Designing a minibinder against CbpM

The target is the chaperone modulator CbpM from Methylophaga pinxianii, possibly just one domain of it.

Target sequence: MLNLMHQSHHKNFREQVKKVTYDEICLRCALPAETLSEMIEYGVIEPLFSSNKEEPIYFSSSSLMRVNTAIRLCRDLEVNIAGAALAIELLDEIKLLRKNLNNLQN

Its site combines helical residues, including nonpolar Leu77, Ala82, Leu86 and Leu90, tiny Gly83, aromatic Tyr42 and several glutamates, with a loop of Glu78, Val79 and Asn80.

Starting 72-residue binder: MFENINFNEEQRKEAEELMDELMELYQKLSEEQQDIVDALQAYIQEKYPDNPKAFLKALSGLVQLARAMARQ

Predicted structure:
């Protein structure tokens, strides 16, 4: 964990604690459960840690946006979830690199 | 591409099938598209050196993106 971001991360962590269940994602994105399970398998979204197996599986609220992006990529590029997942991973890397480059130039 | 990855027999067969398809698609791509595939192949190889499952999922994704490029 990088110590350089601890102070600002406290507020961002509280915002990221907002969460949705597996069933809420399926309902809100109009997805079959099998499709959402495949997105988890390919790393489009990942469940939040839970030590209590009686609780539903939760995801951050940002997962809704990632699922919708995957759906659009599958539709627009005519790829399956493996293709959409790799494309999303590359977009994440580009965004991170651009952020890092802007910080160094300033 | 597979040198540093400990595939079991089933995983190796899957990787070989994906690479065969990738090479077939690659021959249909423009030089610019081939450069993109080369960069993605290098990215995947660097990112997942000790994780056969993740490597195969990423390779499957690359084949899918190559198919999309070949349709253009």
């Amino acid at each position: 964990m990088l110590n350089l971001m601890h102070q600002s991360h406290h507020k961002n962590f509280r915002e990221q604690v907002k969460k949705v269940t597996y069933d809420e994602i399926c309902l809100r994105c109009a997805l079959p459960a099998e499709t959402l399970s495949e997105m988890i398998e390919y790393g489009v979204i990942e469940p939040l840690f839970s030590s209590n197996k009686e609780e539903p599986i939760y995801f951050s609220s940002s997962s809704l946006m990632r699922v919708n992006t995957a759906i659009r990529l599958c539709r627009d590029l005519e790829v399956n979830i493996a293709g959409a997942a790799l494309a999303i991973e590359l977009l994440d890397e580009i965004k991170l690199l651009r952020k890092n480059l802007n910080n160094l130039q300033n | 591409m597979f040198e540093n990855i400990n595939f079991n027999e089933e995983q190796r067969k899957e990787a070989e099938e994906l690479m065969d398809e990738l090479m077939e698609l690659y021959q249909k791509l423009s030089e610019e598209q081939q450069d993109i595939v080369d960069a993605l192949q290098a990215y995947i190889q660097e990112k997942y050196p000790d994780n056969p499952k993740a490597f195969l999922k990423a390779l499957s994704g690359l084949v899918q993106l190559a198919r999309a490029m070949a349709r253009q």

All structures and outcomes here are computed, not measured. Each step mutates the binder's running best and is compared with it.

The binder's helix 3 has Leu62 grazing target Leu86, and Gln64 packing on target Val79, Asn80 and Gly83 while hydrogen-bonding to Asn80's backbone. Would Leu62Ile + Gln64Arg hold the target more firmly? No, far less firmly, by prediction. No reliable pose emerges; arginine may be too long for glutamine's niche.

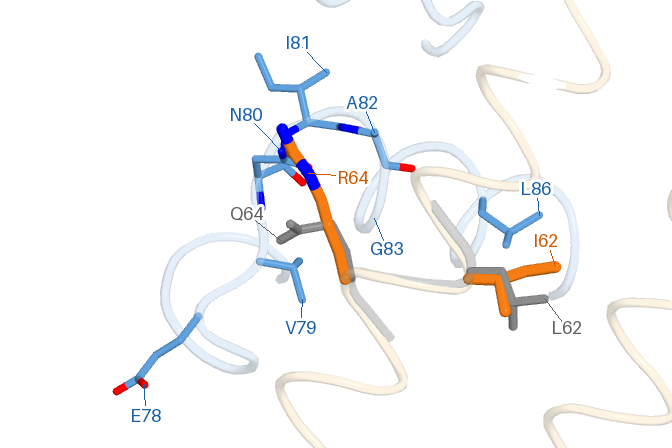
Leu62Ile + Gln64Arg on the earlier pose near target Asn80 and Leu86, with old side chains gray, new ones orange and target residues blue. Here and below, any dashes link polar atoms that lie close in one sampled model; the description keeps to bonds found in a majority of the models.

Binder Leu40, in helix 2, rests on target Leu90; Ser60 and Gly61, in helix 3, brush target Ala82. Does Leu40Ser + Ser60Ala + Gly61Ala grip more tightly? Seemingly not; its predicted grip loosens sharply. The placement becomes uncertain, perhaps because serine forfeits a hydrophobic contact or alanine crowds glycine's spot.

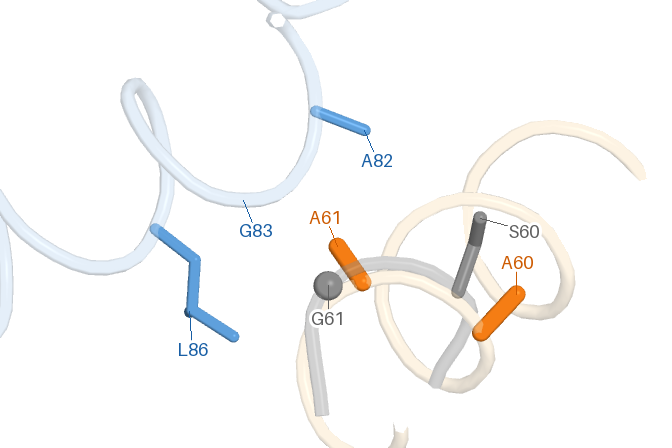
Ser60Ala and Gly61Ala near target Ala82, Gly83 and Leu86.

Late in helix 3, binder Ala68 skims target Leu77 and Val79, while Arg71 salt-bridges target Glu78 and hydrogen-bonds to nearby backbone. Is Ala68Ile + Arg71Gln a gain or a loss? Seemingly a large loss in predicted binding. No pose is dependable, but neutral glutamine cannot keep the salt bridge.

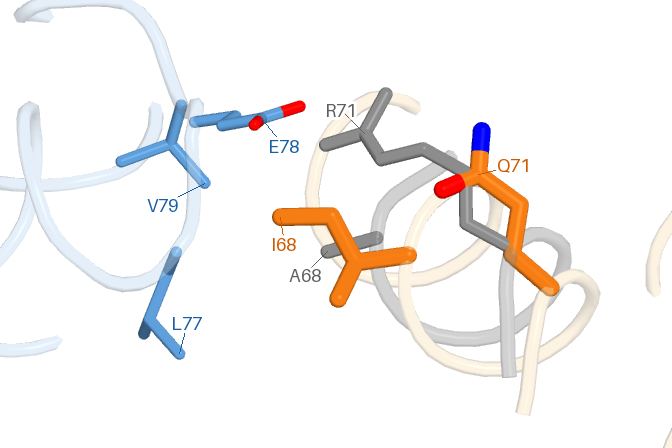
Ala68Ile + Arg71Gln beside target Leu77, Glu78 and Val79.

Binder Gln64 bonds to the target's loop, and neighboring Leu65 leans on target Leu86. Would Gln64Asn + Leu65Tyr hold more firmly? No, the computed hold is much weaker. The binder finds no clear position; asparagine may fall short of the backbone, or tyrosine may be too bulky.

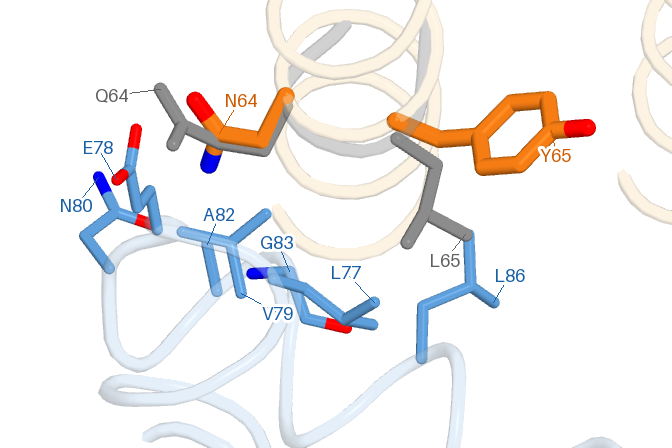
Gln64Asn + Leu65Tyr on the earlier pose near target Asn80 and Leu86.

Binder Ala68 and Arg71 face target Leu77 and Glu78. Does Ala68Glu + Arg71Pro grip more tightly? Seemingly not; the modelled grip slackens greatly, with no trustworthy pose. Replacing a positive charge and adding a negative one near Glu78 plausibly hurts, and proline disrupts helices.

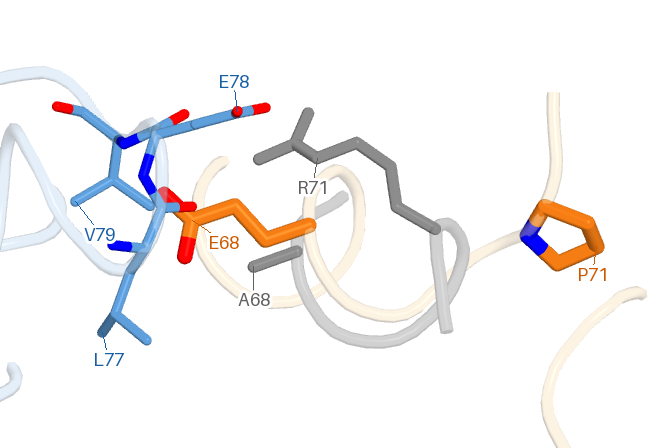
Ala68Glu + Arg71Pro on the earlier pose by target Leu77, Glu78 and Val79.

Binder Ala42, in helix 2, and Ala54, in helix 3, make no lasting target contact. Is Ala42Lys + Ala54Lys a gain or a loss? Seemingly a predicted gain, and it becomes the running best. Neither lysine touches the target steadily, and binder Lys57 loses its hydrogen bond to target Glu41's backbone. Contacts don't explain this, though positive charge may suit the acidic site.

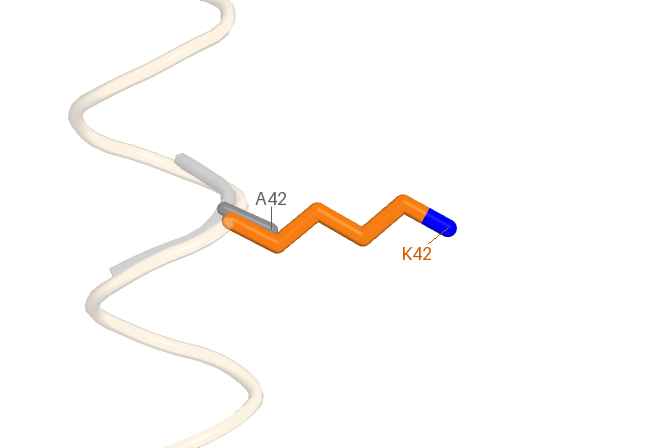
Ala42Lys, with no target residue close enough to draw.

Binder Tyr48, in a loop, packs against and hydrogen-bonds to target Glu89; Ser60 grazes target Ala82. Would Tyr48Arg + Ser60Phe hold more firmly? No, far less firmly, as modelled. The arrangement is unresolved; arginine may not replace the ring's packing, or phenylalanine may not fit.

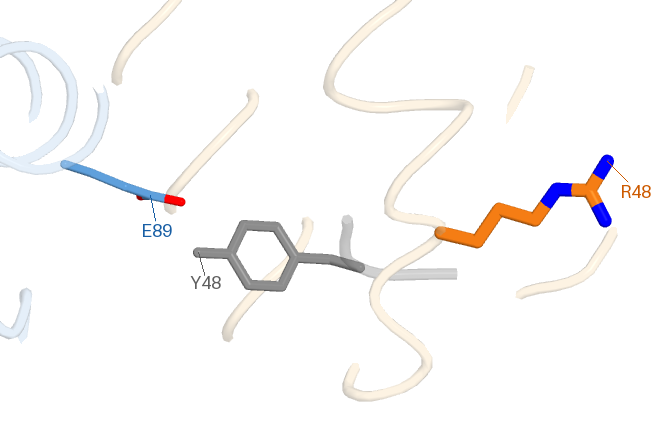
Tyr48Arg on the earlier pose beside target Glu89.

In helix 3, binder Lys57 lies against target Glu41 and Tyr42, and Gln64 bonds to target Asn80. Does Lys57Arg + Gln64Pro grip more tightly? Seemingly not; predicted binding drops steeply. Arginine packs on Tyr42 and bonds to Glu41's backbone. Proline keeps glutamine's packing partners but loses the hydrogen bond and may distort the helix, making it the likelier culprit.

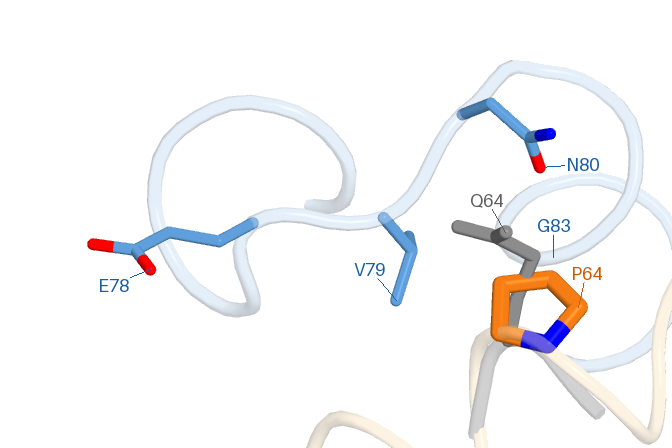
Gln64Pro against target Val79, Asn80 and Gly83.

Binder Asp20, in helix 1, has no regular target partner, whereas Lys57 touches target Glu41 and Tyr42. Is Asp20Glu + Lys57Glu a gain or a loss? Seemingly neither; a predicted wash, so the running best stays. The pose shifts: binder Glu57 packs on target Tyr42 and Ala82 but nears like-charged Glu38. Helix 2 gains packing on target Leu86, perhaps offsetting lost bonds to Glu89 and Glu93.

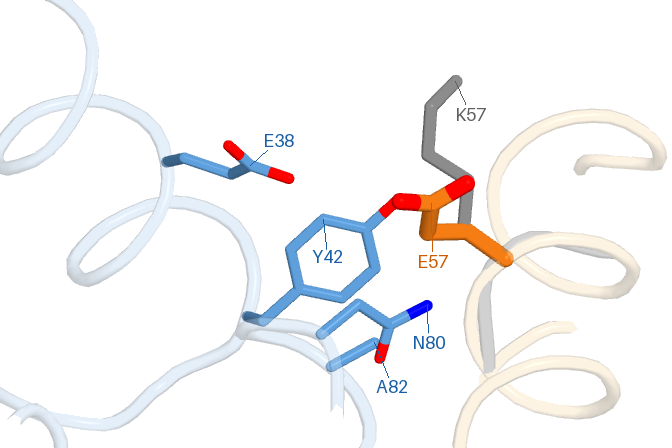
Lys57Glu near target Glu38 and Tyr42, with the old binder laid onto the new pose.

Binder Lys47, in the loop, salt-bridges target Glu93, while Gln64 meets target Asn80. Would Lys47Tyr + Gln64Thr hold more firmly? No, much less firmly, by prediction. No convincing pose remains; tyrosine removes the charge pairing, and threonine may lack glutamine's reach.

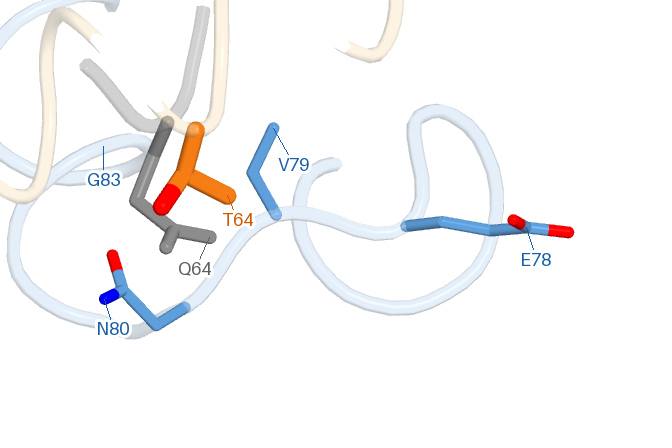
Gln64Thr beside target Val79, Asn80 and Gly83.

Binder Ala39, in helix 2, makes no steady contact, and Ala58, in helix 3, just reaches target Leu86. Does Ala39Leu + Ala58Thr grip more tightly? Seemingly yes, by prediction, and both mutations are kept. Threonine packs on Leu86 and leucine brushes target Leu90. The pose shifts, bringing binder Leu40, Tyr43 and Ile44 onto Leu86 while bonds from Lys47 and Tyr48 break. A similar shift only tied earlier, so the larger side chains may supply the advantage.

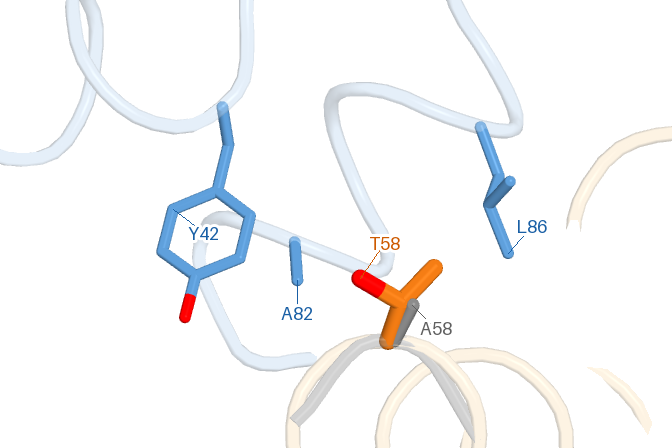
Ala58Thr near target Leu86, with the old binder laid onto the new pose.

Binder Lys54 now packs on target Glu41 and Tyr42 and bonds to Glu41's backbone; Lys57 contacts target Tyr42 and Asn80. Is Lys54Leu + Lys57Tyr a gain or a loss? Seemingly a heavy predicted loss, without a reliable pose. Since position 57 has tolerated glutamate, Lys54's removal or tyrosine's bulk seems likelier to matter than Lys57's charge.

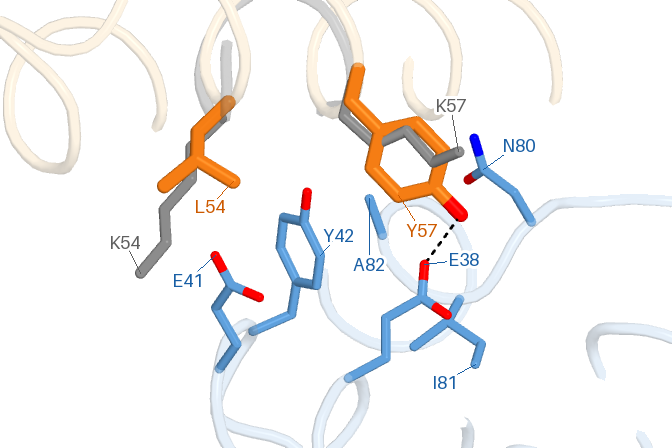
Lys54Leu + Lys57Tyr near target Glu41, Tyr42 and Asn80.

Binder Tyr43, in helix 2, packs on target Leu86 and hydrogen-bonds to Glu89. Ser60 skims target Asn80, and Leu65 covers target Val79, Gly83 and Leu86. Would Tyr43Ile + Ser60Glu + Leu65Ile hold more firmly? No, the computed hold is far weaker. In a shifted pose, Glu60 bonds to target Tyr42, Ile65 retains only Leu86, and Ile43 merely grazes target Leu90. Losing the ring's broad contact may be the main cost.

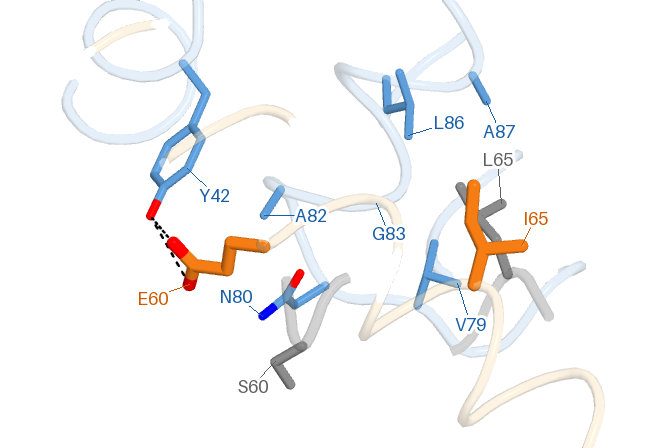
Ser60Glu and Leu65Ile near target Tyr42, Ala82 and Leu86.

Binder Glu17, in helix 1, has no steady contact; in helix 3, Lys53 brushes target Tyr42 and Leu65 spans target Val79, Gly83 and Leu86. Does Glu17Ala + Lys53Glu + Leu65Ile grip more tightly? Seemingly yes, as modelled, and all three carry forward. Only Ile65 keeps a target contact, on Gly83. Binder Lys54 gains a salt bridge to target Glu41, and Tyr43 trades its hydrogen bond for packing on target Leu90. These indirect changes may explain the gain, and suggest Ile65 alone did not cause the previous loss.

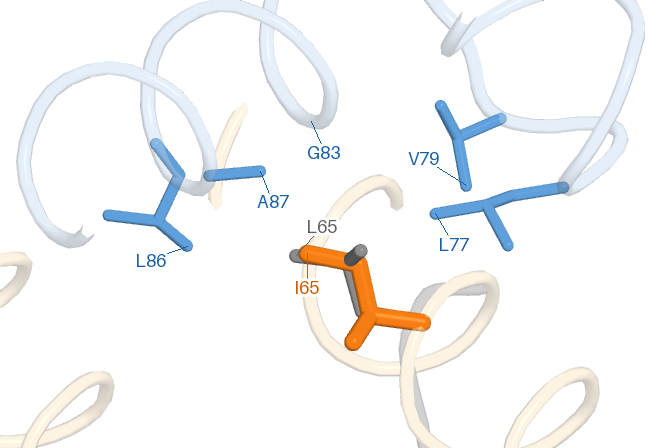
Leu65Ile near target Val79, Gly83 and Leu86.

Binder Leu39 grazes target Leu90, Lys54 pairs with target Glu41, and Ile65 sits on target Gly83. Is Leu39Ile + Lys54Arg + Ile65Arg a gain or a loss? Seemingly a large predicted loss. The pose is uncertain, but arginine at 65, a charge in largely nonpolar surroundings, is the most drastic change.

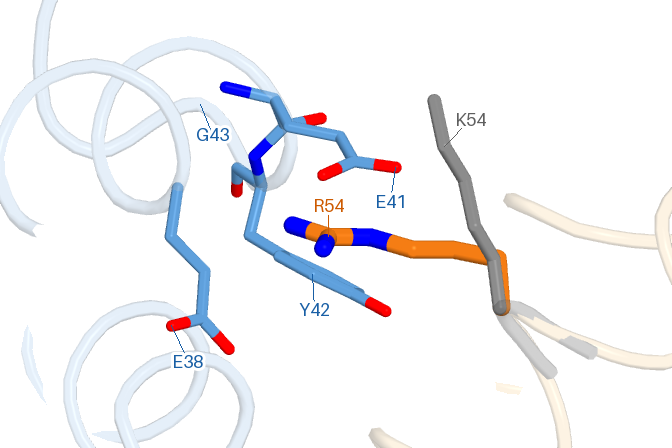
Lys54Arg on the earlier pose near target Glu41 and Tyr42.

Binder Tyr43 spans target Leu86, Glu89 and Leu90, and Lys47 now salt-bridges Glu89. Would Tyr43Gln + Lys47Tyr hold more firmly? No, far less firmly, by prediction. Glutamine makes only glancing contacts. Tyr47 packs on Leu86 and hydrogen-bonds to Glu89, apparently too little to replace both the original ring and the salt bridge.

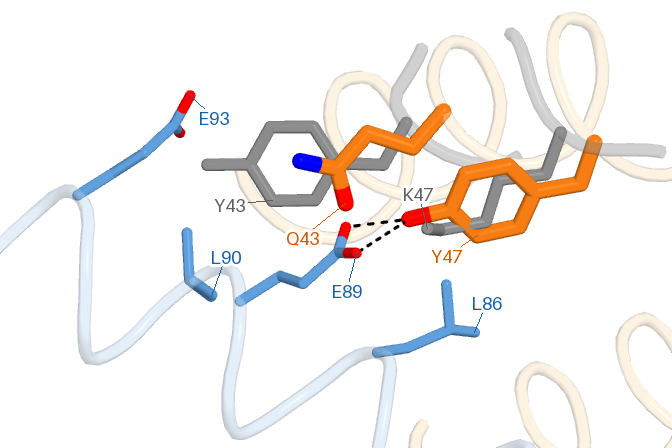
Tyr43Gln + Lys47Tyr near target Leu86, Glu89 and Leu90.

Binder Ile36, in helix 2, brushes target Leu90; Gly61 lies close to target Val79, Asn80 and Gly83; Arg71 pairs with target Glu78. Does Ile36Ala + Gly61Ala + Arg71Tyr grip more tightly? Seemingly not; the expected grip weakens drastically, leaving no dependable pose. The lost salt bridge or crowding at 61 could be responsible.

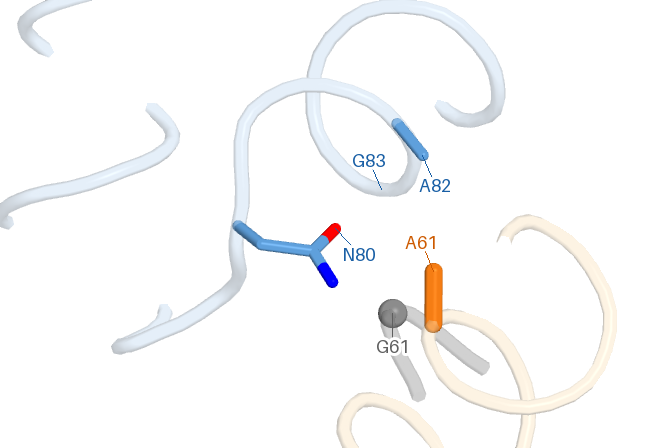
Gly61Ala beside target Asn80, Ala82 and Gly83.

The best design carries Glu17Ala + Ala39Leu + Ala42Lys + Lys53Glu + Ala54Lys + Ala58Thr + Leu65Ile. It is predicted to bind far better than the start, with a confidently modelled interface.

Final sequence: MFENINFNEEQRKEAEALMDELMELYQKLSEEQQDIVDLLQKYIQEKYPDNPEKFLKTLSGLVQIARAMARQ

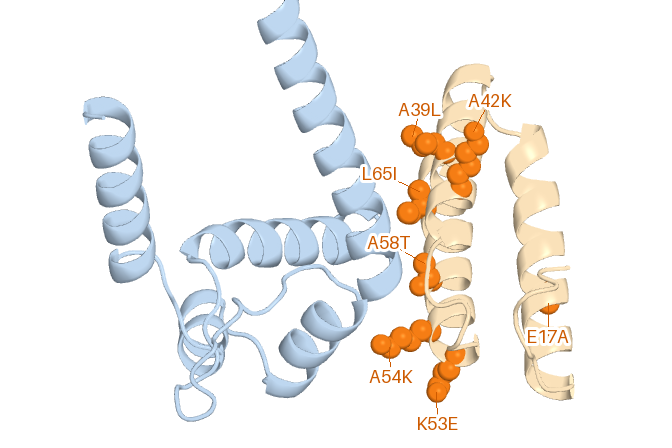
The final complex, target pale blue and binder pale orange, with side chains that differ from the start as orange spheres.

Every step combined mutations, so individual preferences remain inferences. The predictions favor a hydrophobic center: binder Leu40, Tyr43, Ile44 and Leu62 around target Leu86 and Leu90, with an aromatic ring at 43, a medium aliphatic side chain at 65 over target Gly83, and small Ala68 against target Leu77. They favor Gln64 for its hydrogen bond to target Asn80's backbone, and positive charges at binder 47, 54 and 71 for target Glu89, Glu41 and Glu78. Binder Tyr48 and Lys57 pack on target Tyr42, though 57 need not be positive. They weigh against replacing Tyr43, Gln64 or Arg71, putting proline in helix 3, enlarging Gly61, or placing bulky side chains at 60 or 65.